Side-chain swaps in a minibinder against a Bacillaceae HPr domain-containing protein

Target, an HPr domain-containing protein: MNAGLNVAKGLETGSKESRKVLNIVHTANKFDSSIVLHTPHKVIDVKSFLGLSVSLSDKDDYKLEVHGPDKEKAENAMVDIFTENGLKVHIV

Starting binder, 75 residues: SLRDEALRAADAVFDALGELEEAAGVSLSGVVAEFRFLRGEIAEGEPSDRTAIAVLRKDHRRLQRMTREARRRRQ

The target site has a nonpolar core of Leu22, Val25, Phe49 and Leu50, bordered by Arg19, His26, Asn29, Asp45 and Ser48. The binder covers it with its second and third helices. Every structure and binding outcome here comes from prediction, and none has been measured. Each variant is compared with the template, meaning the best design so far.

1. Problem: Imagine a binder that differs from the starting template only by D59Y. How would its affinity compare? Solution: Predicted affinity is far lower. Binder Asp59, in helix 3, hydrogen-bonds to target Ser48 and the backbone of Phe49 and Leu50. A bulky tyrosine probably cannot reproduce those bonds, and the variant has no reliable placement on the target.

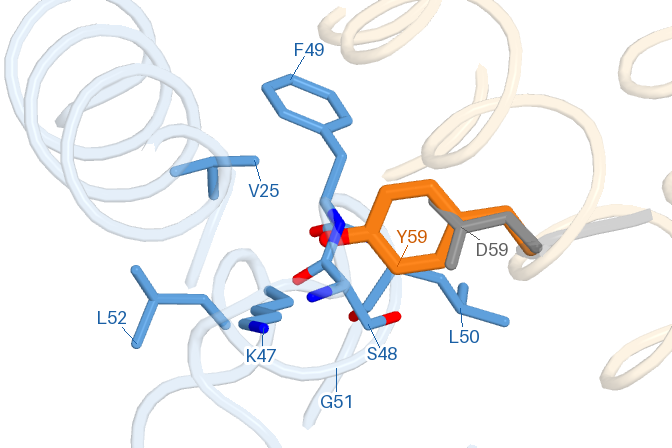
D59Y laid onto the template's pose, with the old side chain gray, the new one orange, and target residues including Ser48, Phe49 and Leu50 blue. Here and below, any dashes link polar atoms that lie close in one sampled model; the text follows the consensus of the predictions, so the two can differ.

2. Problem: Does M66L disrupt association with the target? Solution: No, predicted association is about the same, and the template stays. In helix 3, binder Met66 only grazes target Val7 and Leu50, while leucine makes no lasting contact. Binder Asp59 also loses its packing against target Phe49, at no apparent cost.

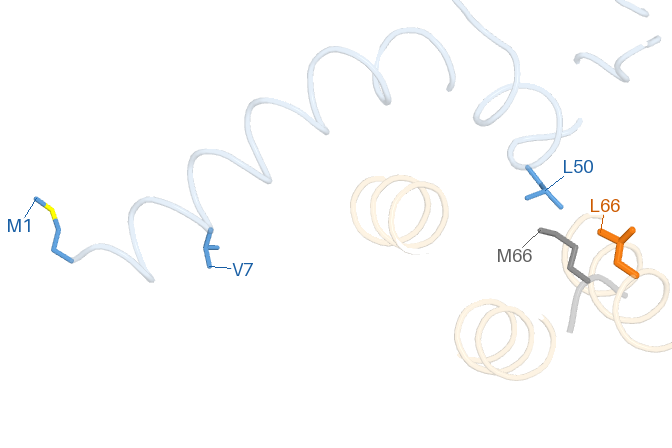
M66L near target Met1, Val7 and Leu50.

3. Problem: Does the binder bind better with F37R? Solution: No, it is predicted to bind far worse. Binder Phe37, in helix 2, rests against target Ser18, Arg19 and Leu22. With arginine, no convincing complex forms, plausibly because the swap removes a flat packing surface and brings positive charge beside target Arg19.

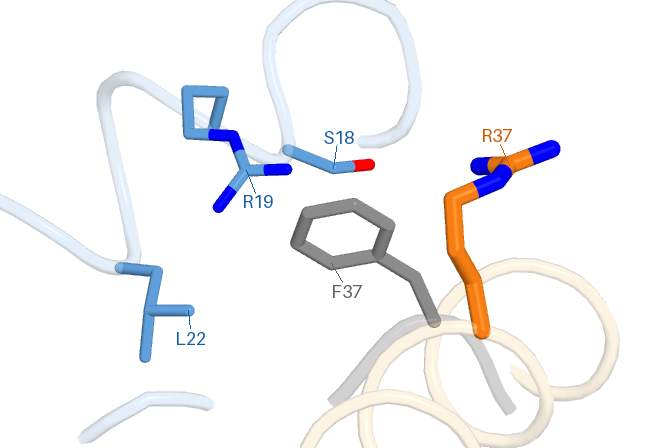
F37R laid onto the template's pose, with target Ser18, Arg19 and Leu22.

4. Problem: Does the V55Q variant gain or lose affinity? Solution: It loses much of its predicted affinity. Binder Val55, in helix 3, nestles against target Val25 and Phe49. The longer, polar glutamine seems ill suited to this greasy patch, and the binder's position becomes uncertain.

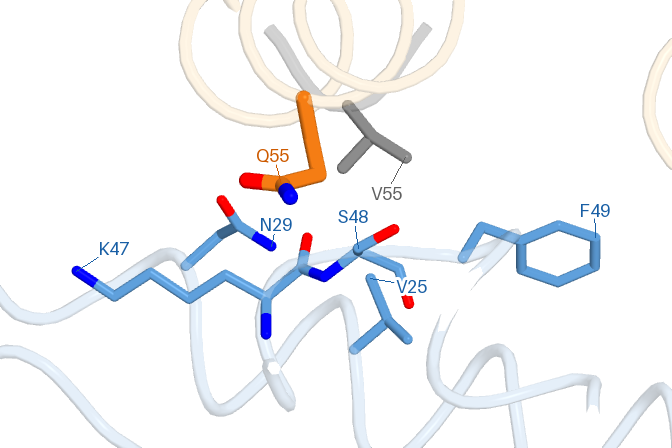
V55Q laid onto the template's pose, with target Val25, Asn29 and Phe49.

5. Problem: Suppose the swap is V55H instead. How would affinity compare? Solution: Computed affinity is far below the template's. No dependable arrangement emerges, so histidine's contacts are unknown. Its polar ring is probably too wide for valine's place against target Val25 and Phe49.

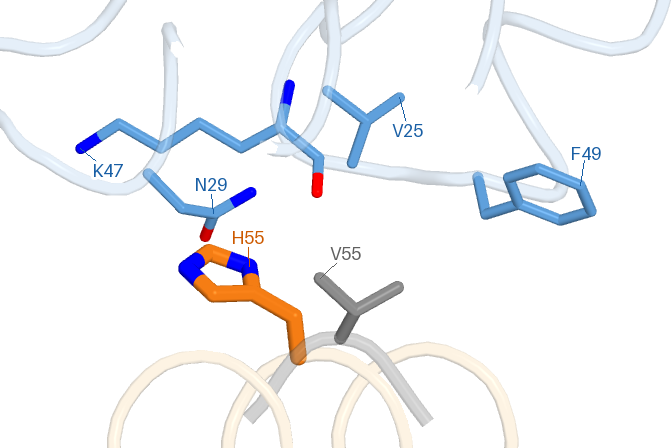
V55H laid onto the template's pose, with target Val25, Lys47 and Phe49.

6. Problem: Does F35V disrupt association? Solution: Yes, modelled association is severely disrupted. Binder Phe35, in helix 2, lies against target Phe49 and Leu50, whereas the variant finds no clear docking position. Valine is also nonpolar, which suggests that reach or ring shape matters here.

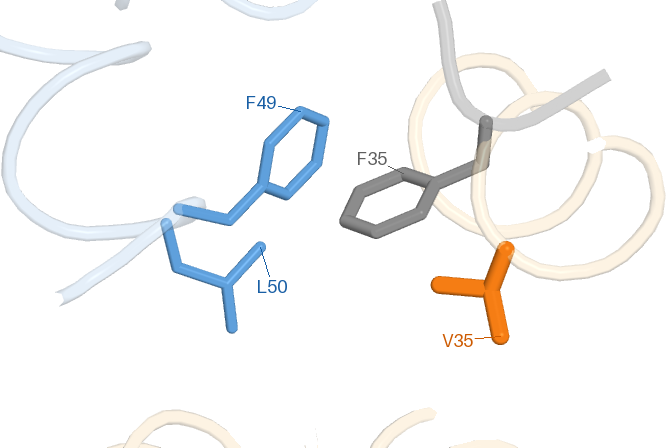
F35V beside target Phe49 and Leu50.

7. Problem: Is binding better with E34A? Solution: Yes, predicted binding is far better, and this variant becomes the template. Binder Glu34, in helix 2, touches target Phe49 and Ser53; alanine keeps only Phe49. Elsewhere, binder Arg62 gains a salt bridge to target Asp45, and binder Asp59 stops packing against target Phe49. The likely benefit is that a charged group no longer has to shed water beside a nonpolar ring.

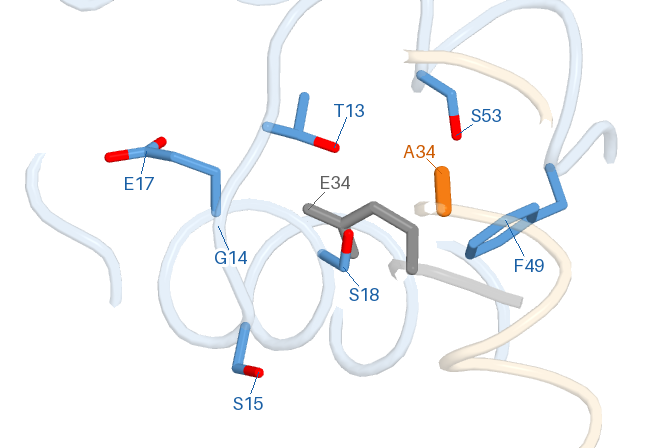
E34A with target Ser18, Phe49 and Ser53.

8. Problem: Say whether the T51I variant gains or loses affinity. Solution: It gains predicted affinity, so T51I joins E34A in the template. In the outgoing template, Thr51 of helix 3 touches target Asn29; isoleucine reaches His26 as well. The added nonpolar surface may explain the gain, which comes even though binder Arg62 loses its salt bridge to target Asp45.

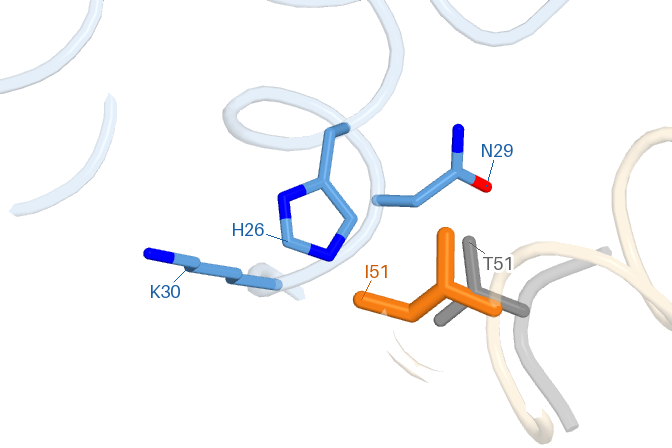
T51I with target His26, Asn29 and Lys30.

9. Problem: Picture the template with I51R as its only change. How would affinity compare? Solution: It is expected to be far lower. Isoleucine's fit against target His26 and Asn29 gives way to a complex that cannot be placed with confidence. Arginine may be too long, and nearby target Lys30 could repel it.

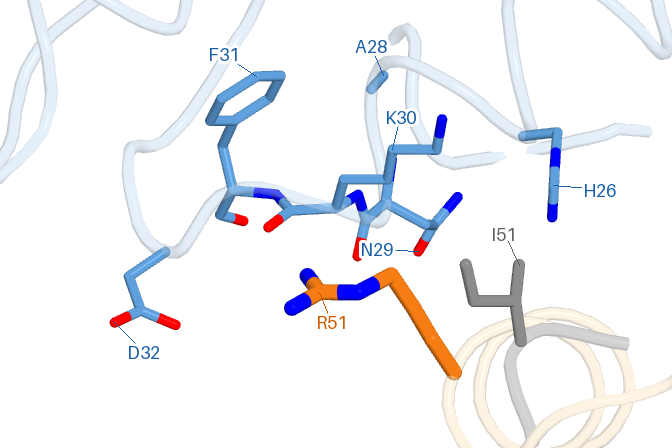
I51R laid onto the template's pose, with target His26, Asn29 and Lys30.

10. Problem: Does V55K disrupt association? Solution: Yes, predicted association suffers badly, and no settled binding position remains. Lysine would bring a charge to where valine meets target Val25 and Phe49. Together with glutamine and histidine, it suggests that this spot rejects larger, more polar side chains.

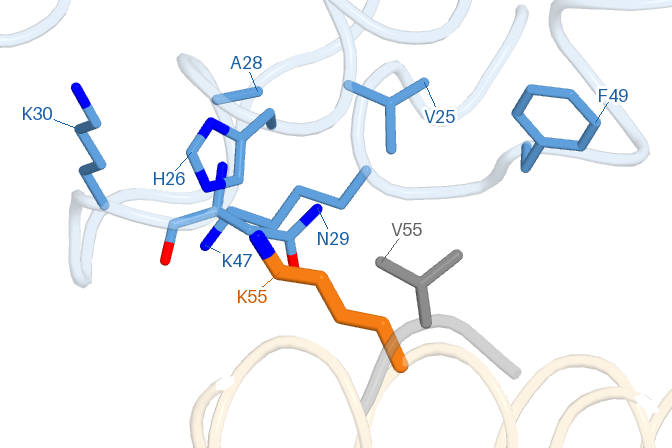
V55K laid onto the template's pose, with target Val25, Lys47 and Phe49.

11. Problem: Does the binder bind better with I51A? Solution: No, computed binding is far worse. Alanine loses target His26 and only brushes Asn29, presumably because it is too short. The salt bridge from binder Arg62 to target Asp45 returns but does not compensate.

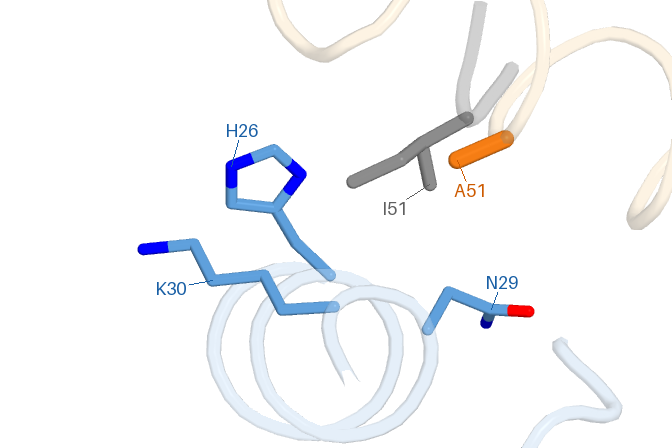
I51A with target His26, Asn29 and Lys30.

12. Problem: Does the R62T variant gain or lose affinity? Solution: Neither; predicted affinity is roughly unchanged, and the template keeps Arg62. This helix 3 arginine hydrogen-bonds to target Ser48 and leans on Leu50. Threonine retains only the Leu50 contact, so the hydrogen bond appears dispensable.

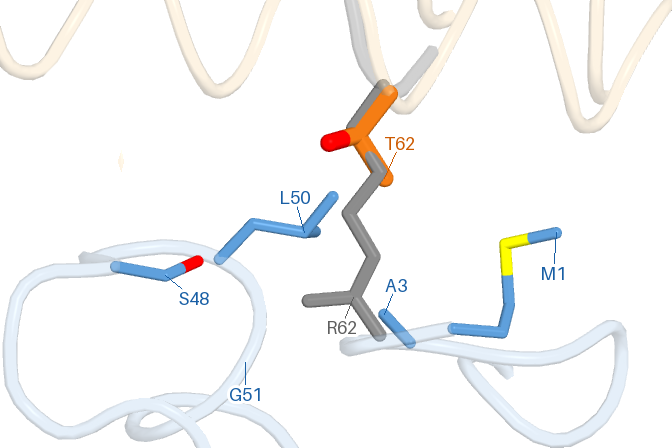
R62T near target Ser48, Leu50 and Gly51.

13. Problem: Imagine changing the template only by D59E. How would affinity compare? Solution: Modelled affinity is far lower. Glutamate keeps the hydrogen bonds to target Ser48 and the backbone of Phe49 and Leu50. However, binder Val55 loses target Phe49 and binder Arg62 loses target Leu50, which binder Val31 now touches. Fitting the longer side chain into the same bonds may disturb the surrounding packing.

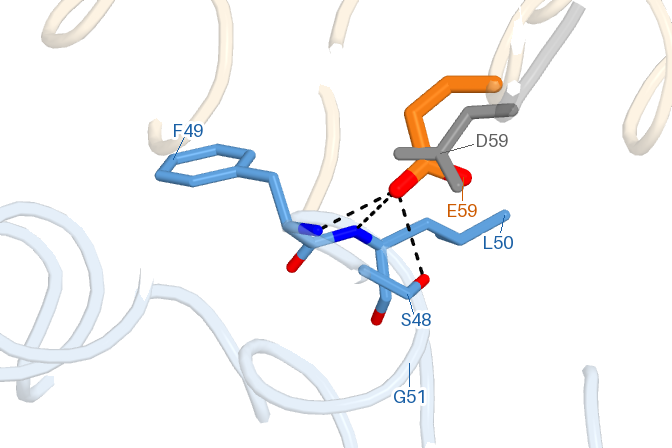
D59E with target Ser48, Phe49 and Leu50.

14. Problem: Does D59M disrupt association? Solution: Yes, the predicted disruption is severe, leaving no trustworthy bound structure. Methionine lacks the oxygens with which aspartate accepts hydrogen bonds from target Ser48 and the adjoining backbone. Taken with tyrosine and glutamate, this implies that both the carboxylate and its short reach matter.

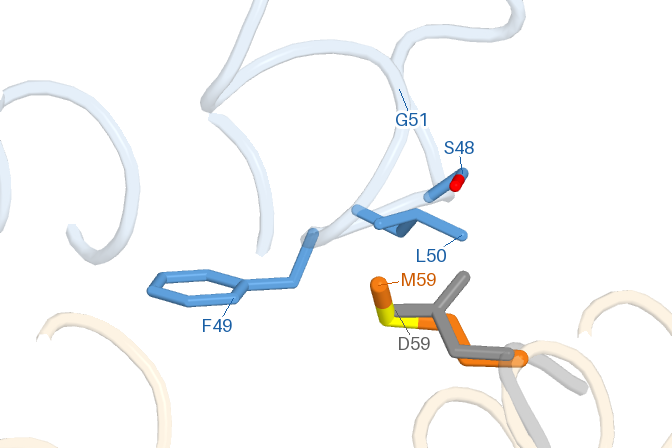
D59M laid onto the template's pose, with target Ser48, Phe49 and Leu50.

15. Problem: Is binding better with I51Y? Solution: No, it is predicted to be far worse. Tyrosine touches target Asn29 but loses His26, and the binder shifts, perhaps to make room for the ring. Binder Val55 parts from target Phe49, and binder Lys58 loses its salt bridge to target Asp45.

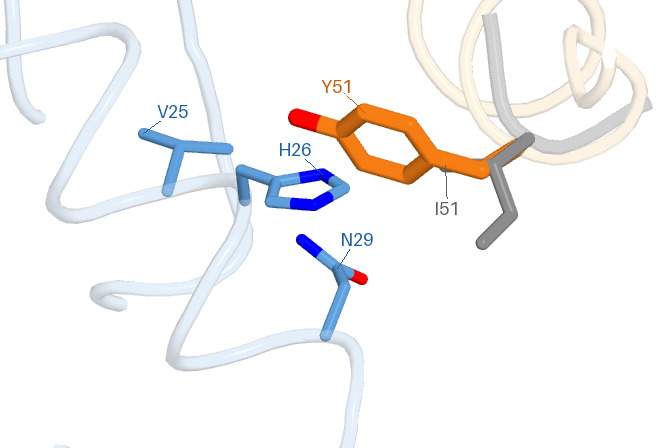
I51Y with the template laid onto the variant's pose, beside target Val25, His26 and Asn29.

16. Problem: Say whether the I51L variant gains or loses affinity. Solution: It loses predicted affinity, though less than the other replacements for Ile51 do. Leucine still meets target His26 and Asn29, but binder Val55 loses target Phe49. Since leucine and isoleucine are isomers, branching close to the backbone probably gives the better fit.

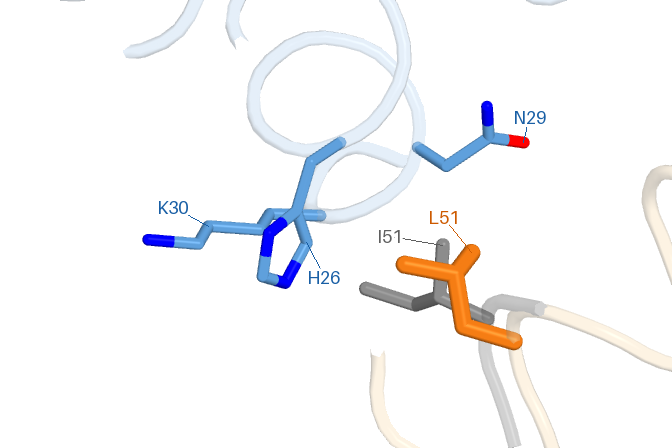
I51L with target His26, Asn29 and Lys30.

17. Problem: Consider F37R on the present E34A/T51I template. How would affinity compare? Solution: Computed affinity is far lower here too. Binder Phe37 covers target Ser15, Ser18, Arg19 and Leu22, whereas arginine merely skims the serines. The binder moves, and its Glu41 no longer packs against target Leu22. Renewed contact between binder Asp59 and target Phe49 does not make up for the missing ring.

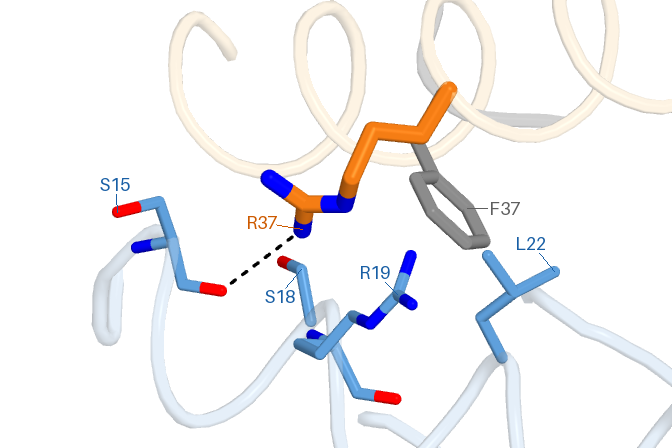
F37R with the template laid onto the variant's pose, beside target Ser15, Ser18, Arg19 and Leu22.

18. Problem: Does S48L, in a loop of the binder, disrupt association? Solution: Yes, modelled association is much weaker. The binder's own Ser48 makes a backbone hydrogen bond to target His26, while leucine holds no stable contact. The larger nonpolar side chain may change the loop's preferred shape and so misalign the backbone.

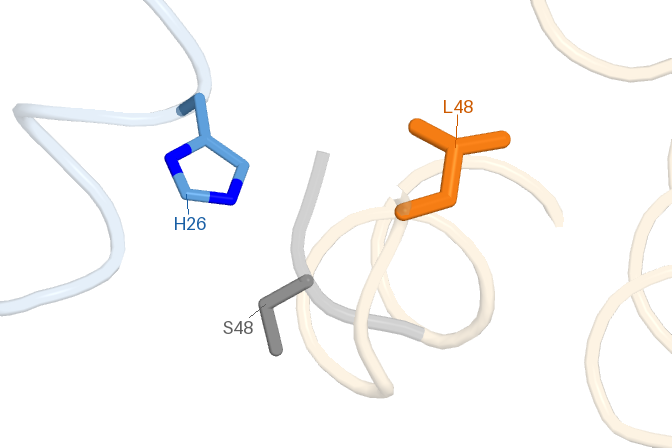
Binder swap S48L beside target His26.

19. Problem: Does the binder bind better with S48D in that loop? Solution: Yes, predicted binding is better, and the swap enters the template. Aspartate keeps serine's backbone hydrogen bond to target His26, so the contacts do not explain the gain. It may steady the loop, as aspartate often does.

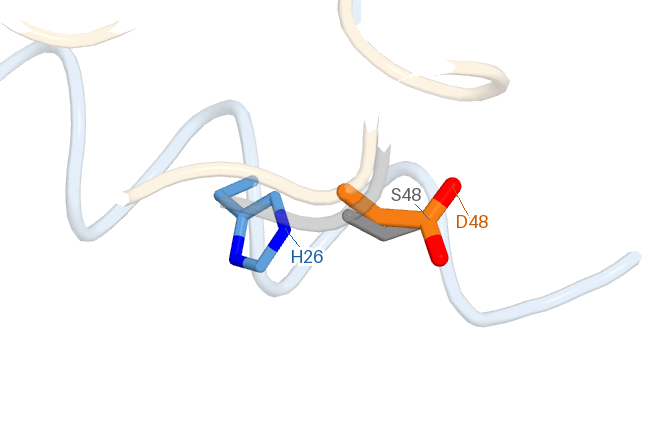
Binder swap S48D beside target His26.

The best design of the series carries E34A/S48D/T51I and is predicted to bind far better than the starting binder.

Its sequence: SLRDEALRAADAVFDALGELEEAAGVSLSGVVAAFRFLRGEIAEGEPDDRIAIAVLRKDHRRLQRMTREARRRRQ

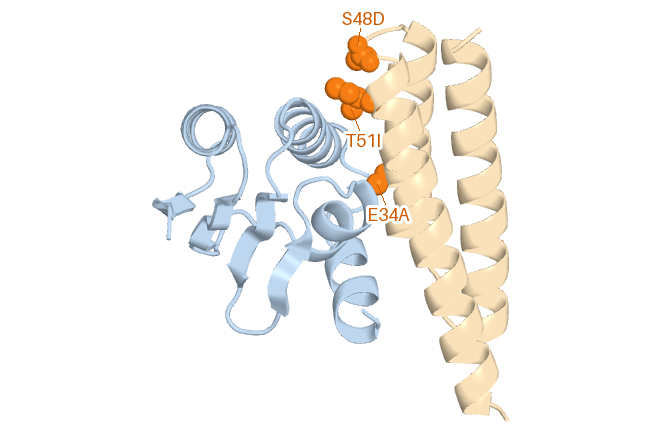
The whole final complex, with the target pale blue, the binder pale orange and the E34A/S48D/T51I side chains as orange spheres.

Against this target, the predictions favor a closely fitted nonpolar face. Binder positions 35 and 37 do best with phenylalanine, the first against target Phe49 and Leu50, the second across the stretch from Ser15 to Leu22. Binder position 55 prefers a compact valine against target Val25 and Phe49, position 34 a small, uncharged alanine beside Phe49, and position 51 an isoleucine against His26 and Asn29.

Among polar residues, they favor aspartate at binder position 59, bonded to target Ser48 and the neighboring backbone, and aspartate at binder position 48, where the loop meets target His26. Binder Glu41 and Lys58 form salt bridges with target Arg19 and Asp45, and binder Leu28, Leu38 and Leu63 add packing, though no variant tests these residues. Binder positions 62 and 66 tolerate the swaps tried.

The predictions argue against larger polar or charged side chains at binder position 55, arginine at 37, glutamate at 34, leucine at 48, and anything longer than aspartate at 59. They also disfavor shrinking positions 35 or 51, or crowding 51 with a long or aromatic side chain.